Q: The target is a Zf-TFIIB domain-containing protein from Spirulinales, and the binder is a 65-residue minibinder.

Target: MSMKCPTCKRPVLQKVTLEESLLANRCDKCEGNWIDSEQYWSWLDAHSETLPEKEPEVSFEINDSQKAKLCPQCNRILIKYKVGRGTNFHLDHCSSCNGVWFDKNEWETLKARNLHDEIHCIFTQSWQRQVRQEEIEENLDLIYTQKFGSEDYQELQKIKAWLNDRPQKLALLAYLNDENPYKLSPPANL

Starting design: QKPNDAERMILMEFKVLYRQGVKKLREDGIDTPENVRRLLLGYFVQAKALVGFLTLEQFDRIANR

The two are predicted to dock like this:
């Protein structure tokens, strides 16, 4: 009996080979992939090359399912982890067997970013903390854009970057904040 | 000797921490070979306390893979 697709809920997963040597279980209907932990680590051990994370040259259409899914090996609920790093989709991870479910095109998107050889790093607390920080920063960018307008916010960011590199930053800020920096105060008691 | 799944996730946590630390050193302009090595050794000591068979050579490969 074929393993059950976490999305389609039917026993339709078929063994396939990704990357010429990575065994996976693919659903022909939804085109998602299940990658077993030992298959992934064996593949990773045989491919010791490390490539730096990059911005992708090609983008893929992602239809990231938000529904709860069951591990096709353990029948436990898969935990969703946000990838972050400029992406907007989740991976589904089994904490019991360490296997991973990828919705359609999610593996290919990670590969285009050279993240596909670090997928279990995504499930770490440290990675997810960075994802949450990225979300906070994105929300603050929206707030400042709304508050100042897009053009003024962009100019302000350029000014801020310039000021941060100046040895006299505090003096420059004082000059900018002063309505009339050319007005001199008379000396006291003179 | 090969780590089990729980040990692998612990090692991935330290890998991510190490990579983030190197990035911070680079942003601060102090990513000298000595400082990067010190960071690696610091996380290795913590990782070895949890994964007793771990060697520095194994950790170096995992963290820099």
């Amino acid at each position: 009996m074929s393993m059950k697709c976490p999305t389609c809920k039917r026993p339709v997963l078929q063994k396939v080979t990704l990357e010429e040597s990575l065994l996976a279980n693919r659903c022909d209907k939804c085109e998602g992939n299940w990658i077993d932990s030992e298959q992934y680590w064996s593949w990773l051990d045989a491919h010791s090359e490390t490539l730096p994370e990059k911005e992708p040259e090609v983008s893929f259409e992602i239809n990231d399912s938000q529904k709860a899914k069951l591990c096709p090996q353990c029948n436990r609920i898969l935990i969703k982890y946000k990838v972050g790093r400029g992406t907007n989709f989740h991976l589904d991870h089994c904490s019991s067997c360490n296997g991973v479910w990828f919705d359609k095109n999610e593996w290919e998107t990670l590969k285009a970013r050279n993240l596909h050889d670090e997928i279990h790093c995504i499930f770490t607390q440290s990675w997810q903390r960075q994802v949450r920080q990225e979300e906070i920063e994105e929300n603050l960018d929206l707030i400042y854009t709304q508050k100042f307008g897009s053009e003024d916010y962009q100019e302000l960011q350029k000014i801020k970057a310039w000021l941060n590199d100046r040895p006299q930053k505090l003096a420059l800020l004082a000059y900018l904040n002063d309505e009339n920096p050319y007005k001199l105060s008379p000396p006291a008691n003179l | 000797q090969k780590p089990n799944d729980a040990e692998r996730m612990i090692l991935m946590e330290f890998k991510v921490l190490y990579r983030q630390g190197v990035k911070k050193l680079r942003e601060d302009g102090i990513d000298t070979p000595e400082n990067v090595r010190r960071l690696l050794l610091g996380y290795f000591v913590q990782a070895k306390a949890l994964v007793g068979f771990l060697t520095l050579e194994q950790f170096d490969r995992i963290a820099n893979r």

How does the starting design sit?

A: Its first helix supplies most of the interface. Binder M9, M12 and V16 lie against a largely nonpolar patch formed by target W41, H120, C121, F123 and W127. Binder E13 hydrogen-bonds to target Q125 and S126, while binder R8, R19 and the terminal R65 form salt bridges. All structures and binding effects here are computed predictions, with no laboratory measurement behind them. Each step is compared with the reference, the best design so far.

Q: What does M9L+Q20T do?

A: It comes out behind in the prediction and is dropped. Binder M9 rests against target H120 and F123, and binder Q20 hydrogen-bonds to the target's S126 backbone. Branched leucine may fit less well than flexible methionine, but the variant has no reliable pose, and neither mutation is tested alone.

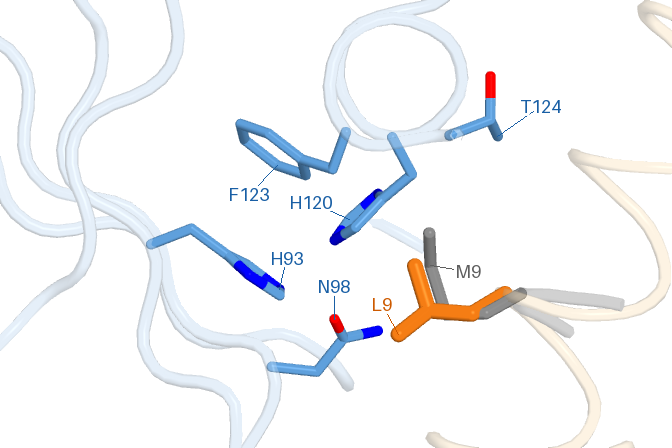
M9L near target H120 and F123, with the old side chain gray, the new one orange and target residues blue. These views use one predicted model apiece and draw its polar contacts as dashes; the discussion ignores those that don't recur across predictions.

Q: And R8G+V16H+R65L?

A: Predicted binding is much weaker, so the reference stays. The mutations remove the charges that pair with target E38 and D45, and put a larger, polar histidine where valine meets target C121, S126 and W127. Glycine may also loosen the helix. These are inferences, since the variant cannot be placed with confidence.

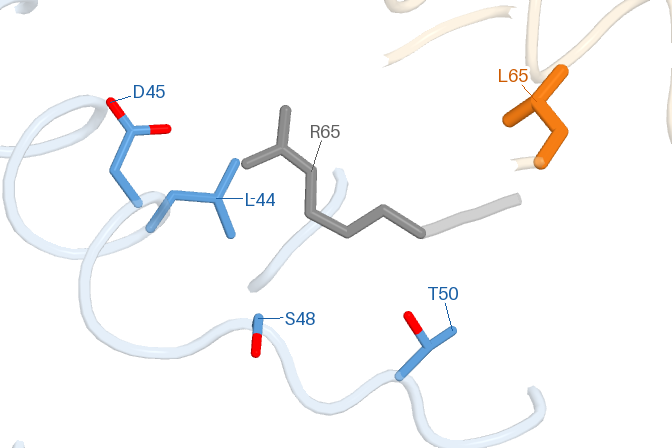
R65L laid onto the earlier pose, beside target L44, D45 and T50.

Q: How does M12Q+R19N+R65L fare?

A: The calculation disfavors it, and it is set aside. Binder M12 lies against target W41 and H120, rings that probably suit methionine better than polar glutamine. Neither asparagine nor leucine can replace the arginines' salt bridges to target E118 and D45. Where the new side chains settle is uncertain.

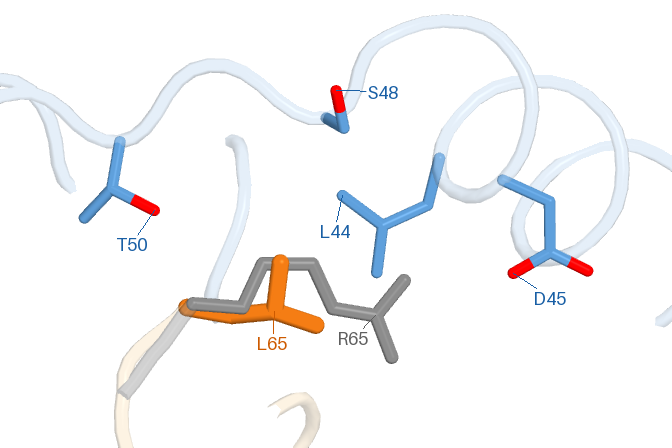
R65L overlaid on the earlier pose, with target L44, D45, S48 and T50.

Q: What about D5I+R65I?

A: Predicted binding is weaker, and neither mutation is kept. Binder D5 hydrogen-bonds to target S37, though it also sits near the like-charged target E38. Isoleucine side chains can supply neither that bond nor binder R65's salt bridge to target D45. No dependable pose shows which loss matters.

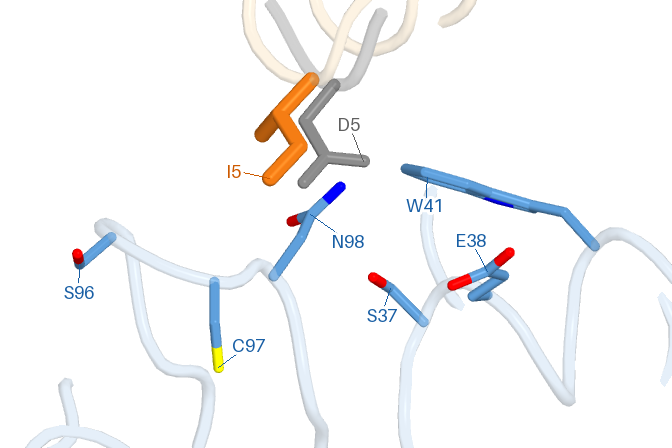
D5I among target S37, E38, W41 and N98.

Q: What happens with L17I+Q20R?

A: The prediction is about level, so the starting design remains the reference. Binder I17 only grazes target S126, where leucine sits snugly. Binder R20 loses glutamine's bond to that residue's backbone and approaches the positive target R129. This suggests that neither original contact is essential.

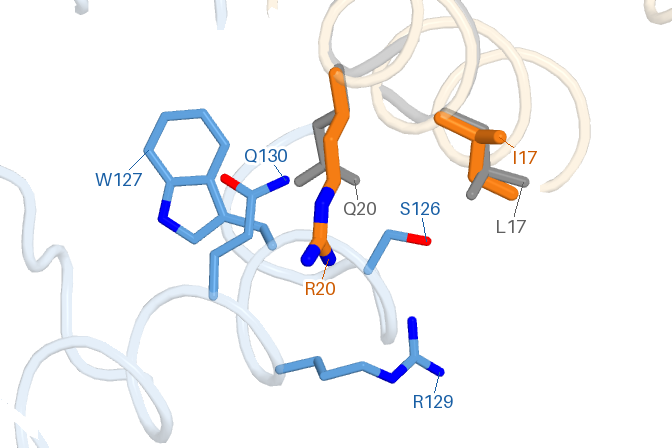
L17I+Q20R near target S126, R129 and Q130.

Q: And E13A+R65Y?

A: It falls far behind in the prediction and is discarded. Binder E13 hydrogen-bonds to the backbone of target Q125 and S126 and to the S126 side chain. These residues begin a helix, where exposed backbone NH groups suit a carboxylate. Alanine cannot fill that role, and tyrosine lacks binder R65's charge. Either loss could matter, and the pose is unresolved.

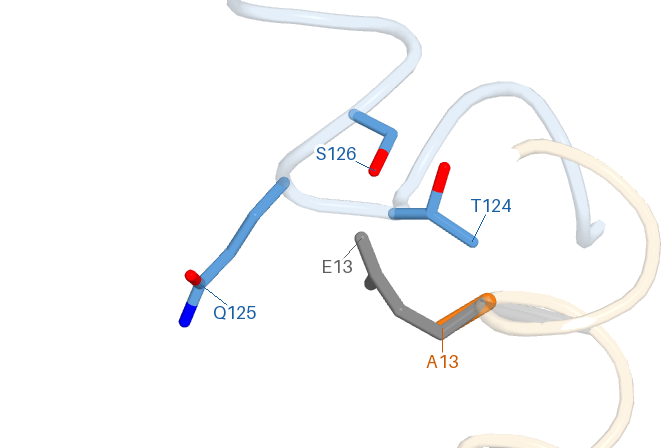
E13A laid onto the earlier pose, beside target T124, Q125 and S126.

Q: What does E7Q+K23R change?

A: Predicted binding is essentially unchanged, and the reference holds. Binder position 7 has no lasting target contact before or after. Binder K23 has none either, while R23 comes near the like-charged target R85. The backbone hydrogen bond between binder R65 and target T50 also disappears, at no evident net cost.

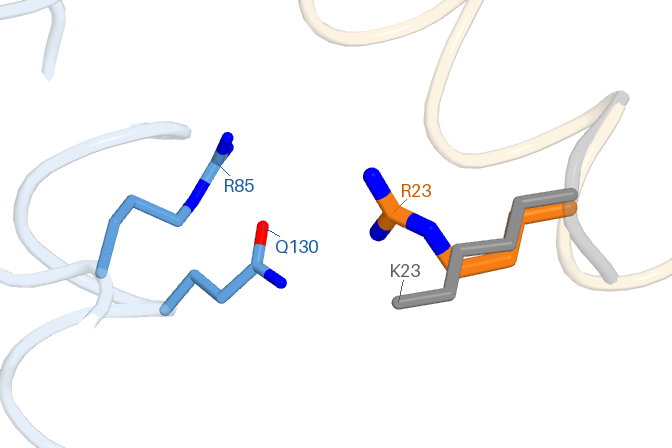
K23R with target R85 and Q130.

Q: How about D5Y+Q20L?

A: It is favored by the calculation and becomes the reference. Binder Y5 gives up the bond to target S37 but removes the negative charge near target E38. Its ring lies against target W41, N98 and H120, and it hydrogen-bonds to target H93 and H120. Binder L20 trades glutamine's backbone bond for contact with target Q130.

Elsewhere, binder R8 switches its salt bridge from target E38 to D45, and binder K15 gains one with target E118. Binder R65 loses its bridge, and binder M12 leaves target H120. Tyrosine's combination of ring and hydroxyl plausibly suits this aromatic, partly polar site, though the two mutations share the result.

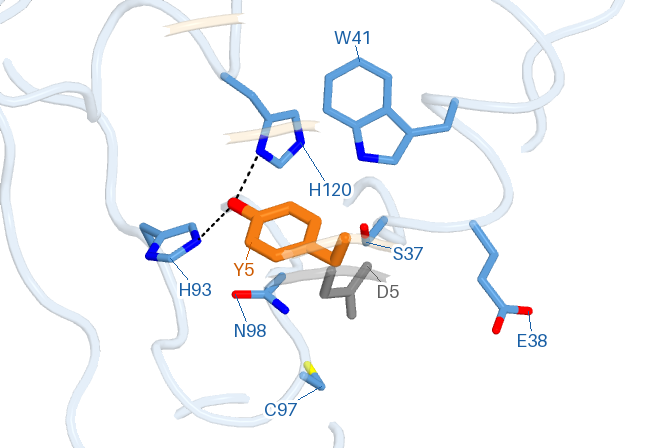
D5Y among target W41, H93, N98 and H120.

Q: What comes of V45A+G52P?

A: Predicted binding is stronger, and both mutations are carried forward. Position 45 is in the binder's second helix and 52 is in a loop. Neither has a steady target contact before or after, so contacts do not explain the gain. Alanine might steady the helix, and proline might stiffen the loop.

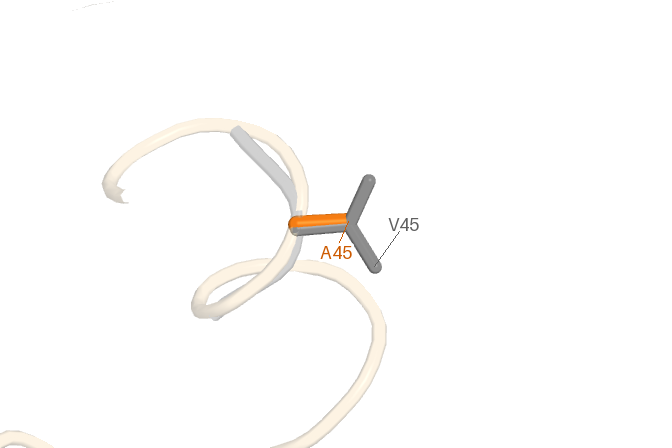
V45A, with no target residue close enough to draw.

Q: And K15D+L17G?

A: The calculation strongly disfavors it, leaving the reference in place. Binder K15's salt bridge to target E118 is lost, and aspartate, which may be repelled there, only brushes target C121. Binder G17 hardly reaches target S126 and may destabilize its own helix. Binder M9 also loses target H120, although binder M12 and R65 gain contact with target H120 and T50, respectively.

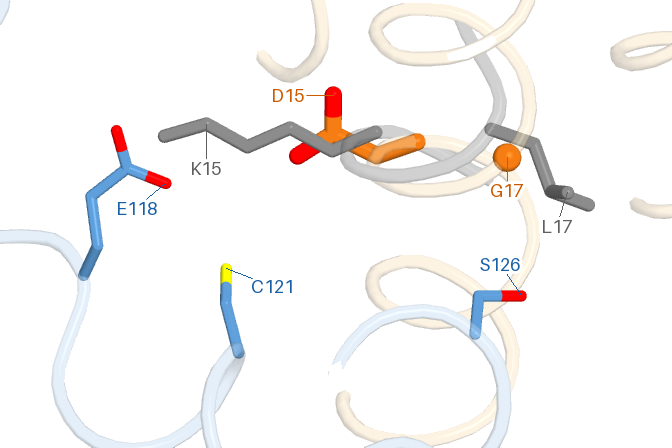
K15D+L17G near target E118, C121 and S126.

Q: How does Y5K+E13K do?

A: It comes out far behind in the prediction and is not kept. Lysine lacks the ring that binder Y5 sets against target W41 and H120. At binder position 13, it reverses the charge facing the target helix's positive end. Both changes could hurt, but no trustworthy pose emerges.

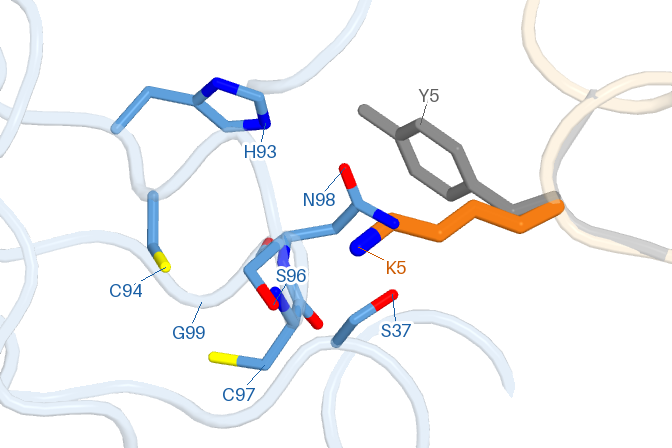
Y5K laid onto the earlier pose, near target S37, H93 and N98.

Q: What about L25R+E27A+A63M?

A: Predicted binding is much stronger, making this the new reference. Positions 25 and 27 are in the binder's first helix and 63 is in its third, and none steadily touches the target before or after. Binder N64 gains a backbone hydrogen bond to target T50, which hardly explains so large a change. An effect on the binder's own fold is possible.

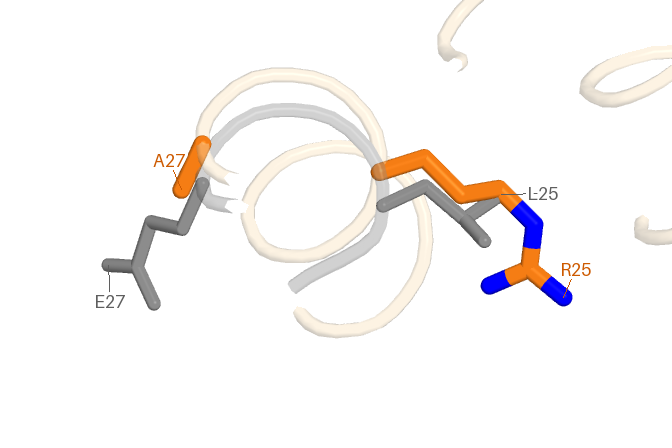
L25R+E27A, with no target residue near enough to show.

Q: What does K2E+E13L do?

A: It is heavily disfavored by the calculation and dropped. Binder K2, in a loop, only skims target D45, where glutamate could be repelled. Leucine cannot reproduce binder E13's hydrogen bonds to target Q125 and S126. The pose is uncertain, but the result fits the other steps that replace E13.

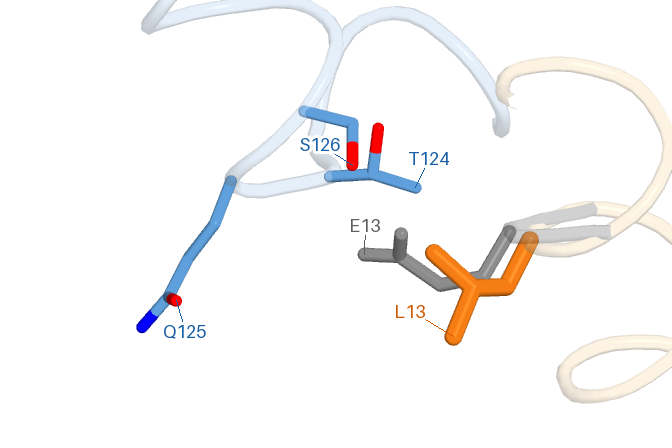
E13L beside target T124, Q125 and S126.

Q: And Y5R+N64M?

A: This step comes out behind in the prediction, so the reference stands. Binder R5 lies against target C97, giving up tyrosine's ring contacts and its bonds to both histidines. Binder M64 scarcely meets target T50, and the backbone bond is gone. New salt bridges, from binder K2 to target D45 and from a shifted binder R8 to target E38, apparently do not compensate.

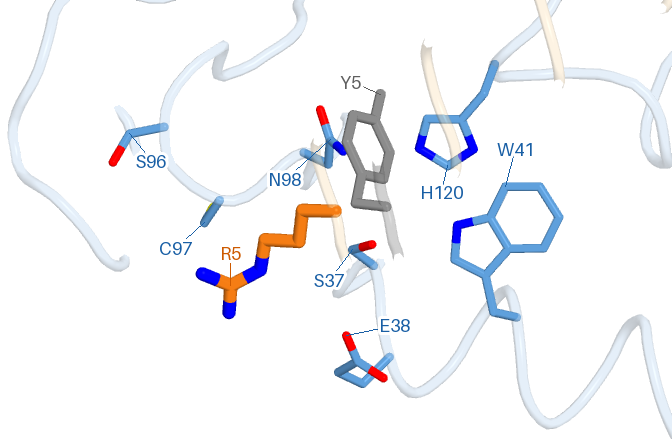
Y5R among target W41, C97, N98 and H120.

Q: How does R8I+K15S fare?

A: Predicted binding is weaker, and the mutations are left out. Binder I8 still rests on target W41 but loses the salt bridge to target D45, while binder S15 loses lysine's contact with target E118. The backbone bond to target T50 moves from binder N64 to R65. Long, positive side chains seem better matched to these acidic neighbors.

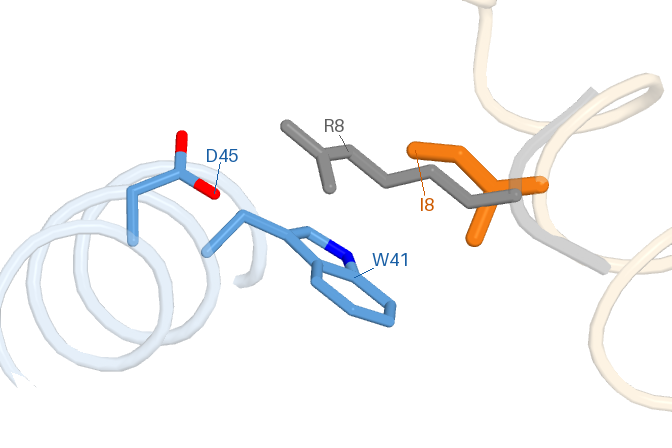
R8I beside target W41 and D45.

Q: Which design is best overall?

A: The one carrying D5Y+Q20L+L25R+E27A+V45A+G52P+A63M. It comes out far ahead of the start in the prediction, with a confidently modelled interface.

Final design: QKPNYAERMILMEFKVLYRLGVKKRRADGIDTPENVRRLLLGYFAQAKALVPFLTLEQFDRIMNR

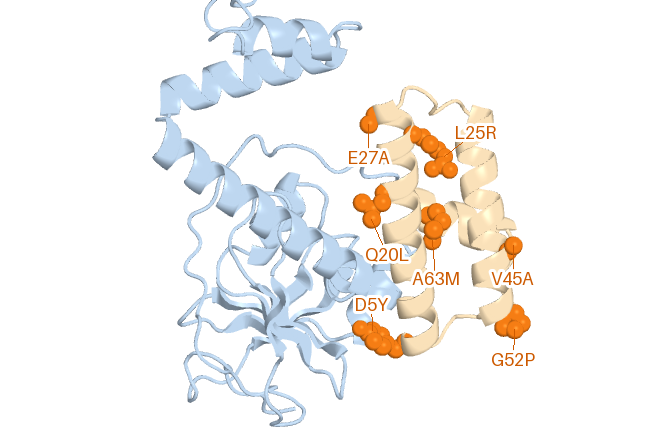
The final complex, with the target pale blue, the binder pale orange and side chains that differ from the start as orange spheres.

Q: What does this target want from a binder?

A: The predictions favor a helix with a nonpolar center, here binder M9, M12 and V16, covering target W41, H120, C121, F123 and W127. On either side, they favor tyrosine at binder position 5, bonded to target H93 and H120, and glutamate at 13, capping the target helix at Q125 and S126. Long, positive side chains suit binder position 8, facing target D45, and positions 15 and 19, facing target E118.

Binder position 20 seems more tolerant, with leucine meeting target Q130. At the tail, binder N64 and R65 touch target T50 and L44, and every step replacing R65 is disfavored. Positions away from the interface can also improve predicted binding.

The calculation argues against replacing E13, a positive charge at 5, polar residues in the center, removing the flanking positive charges, and glycine in the binding helix. Since every step combines mutations, each single-position preference remains an inference.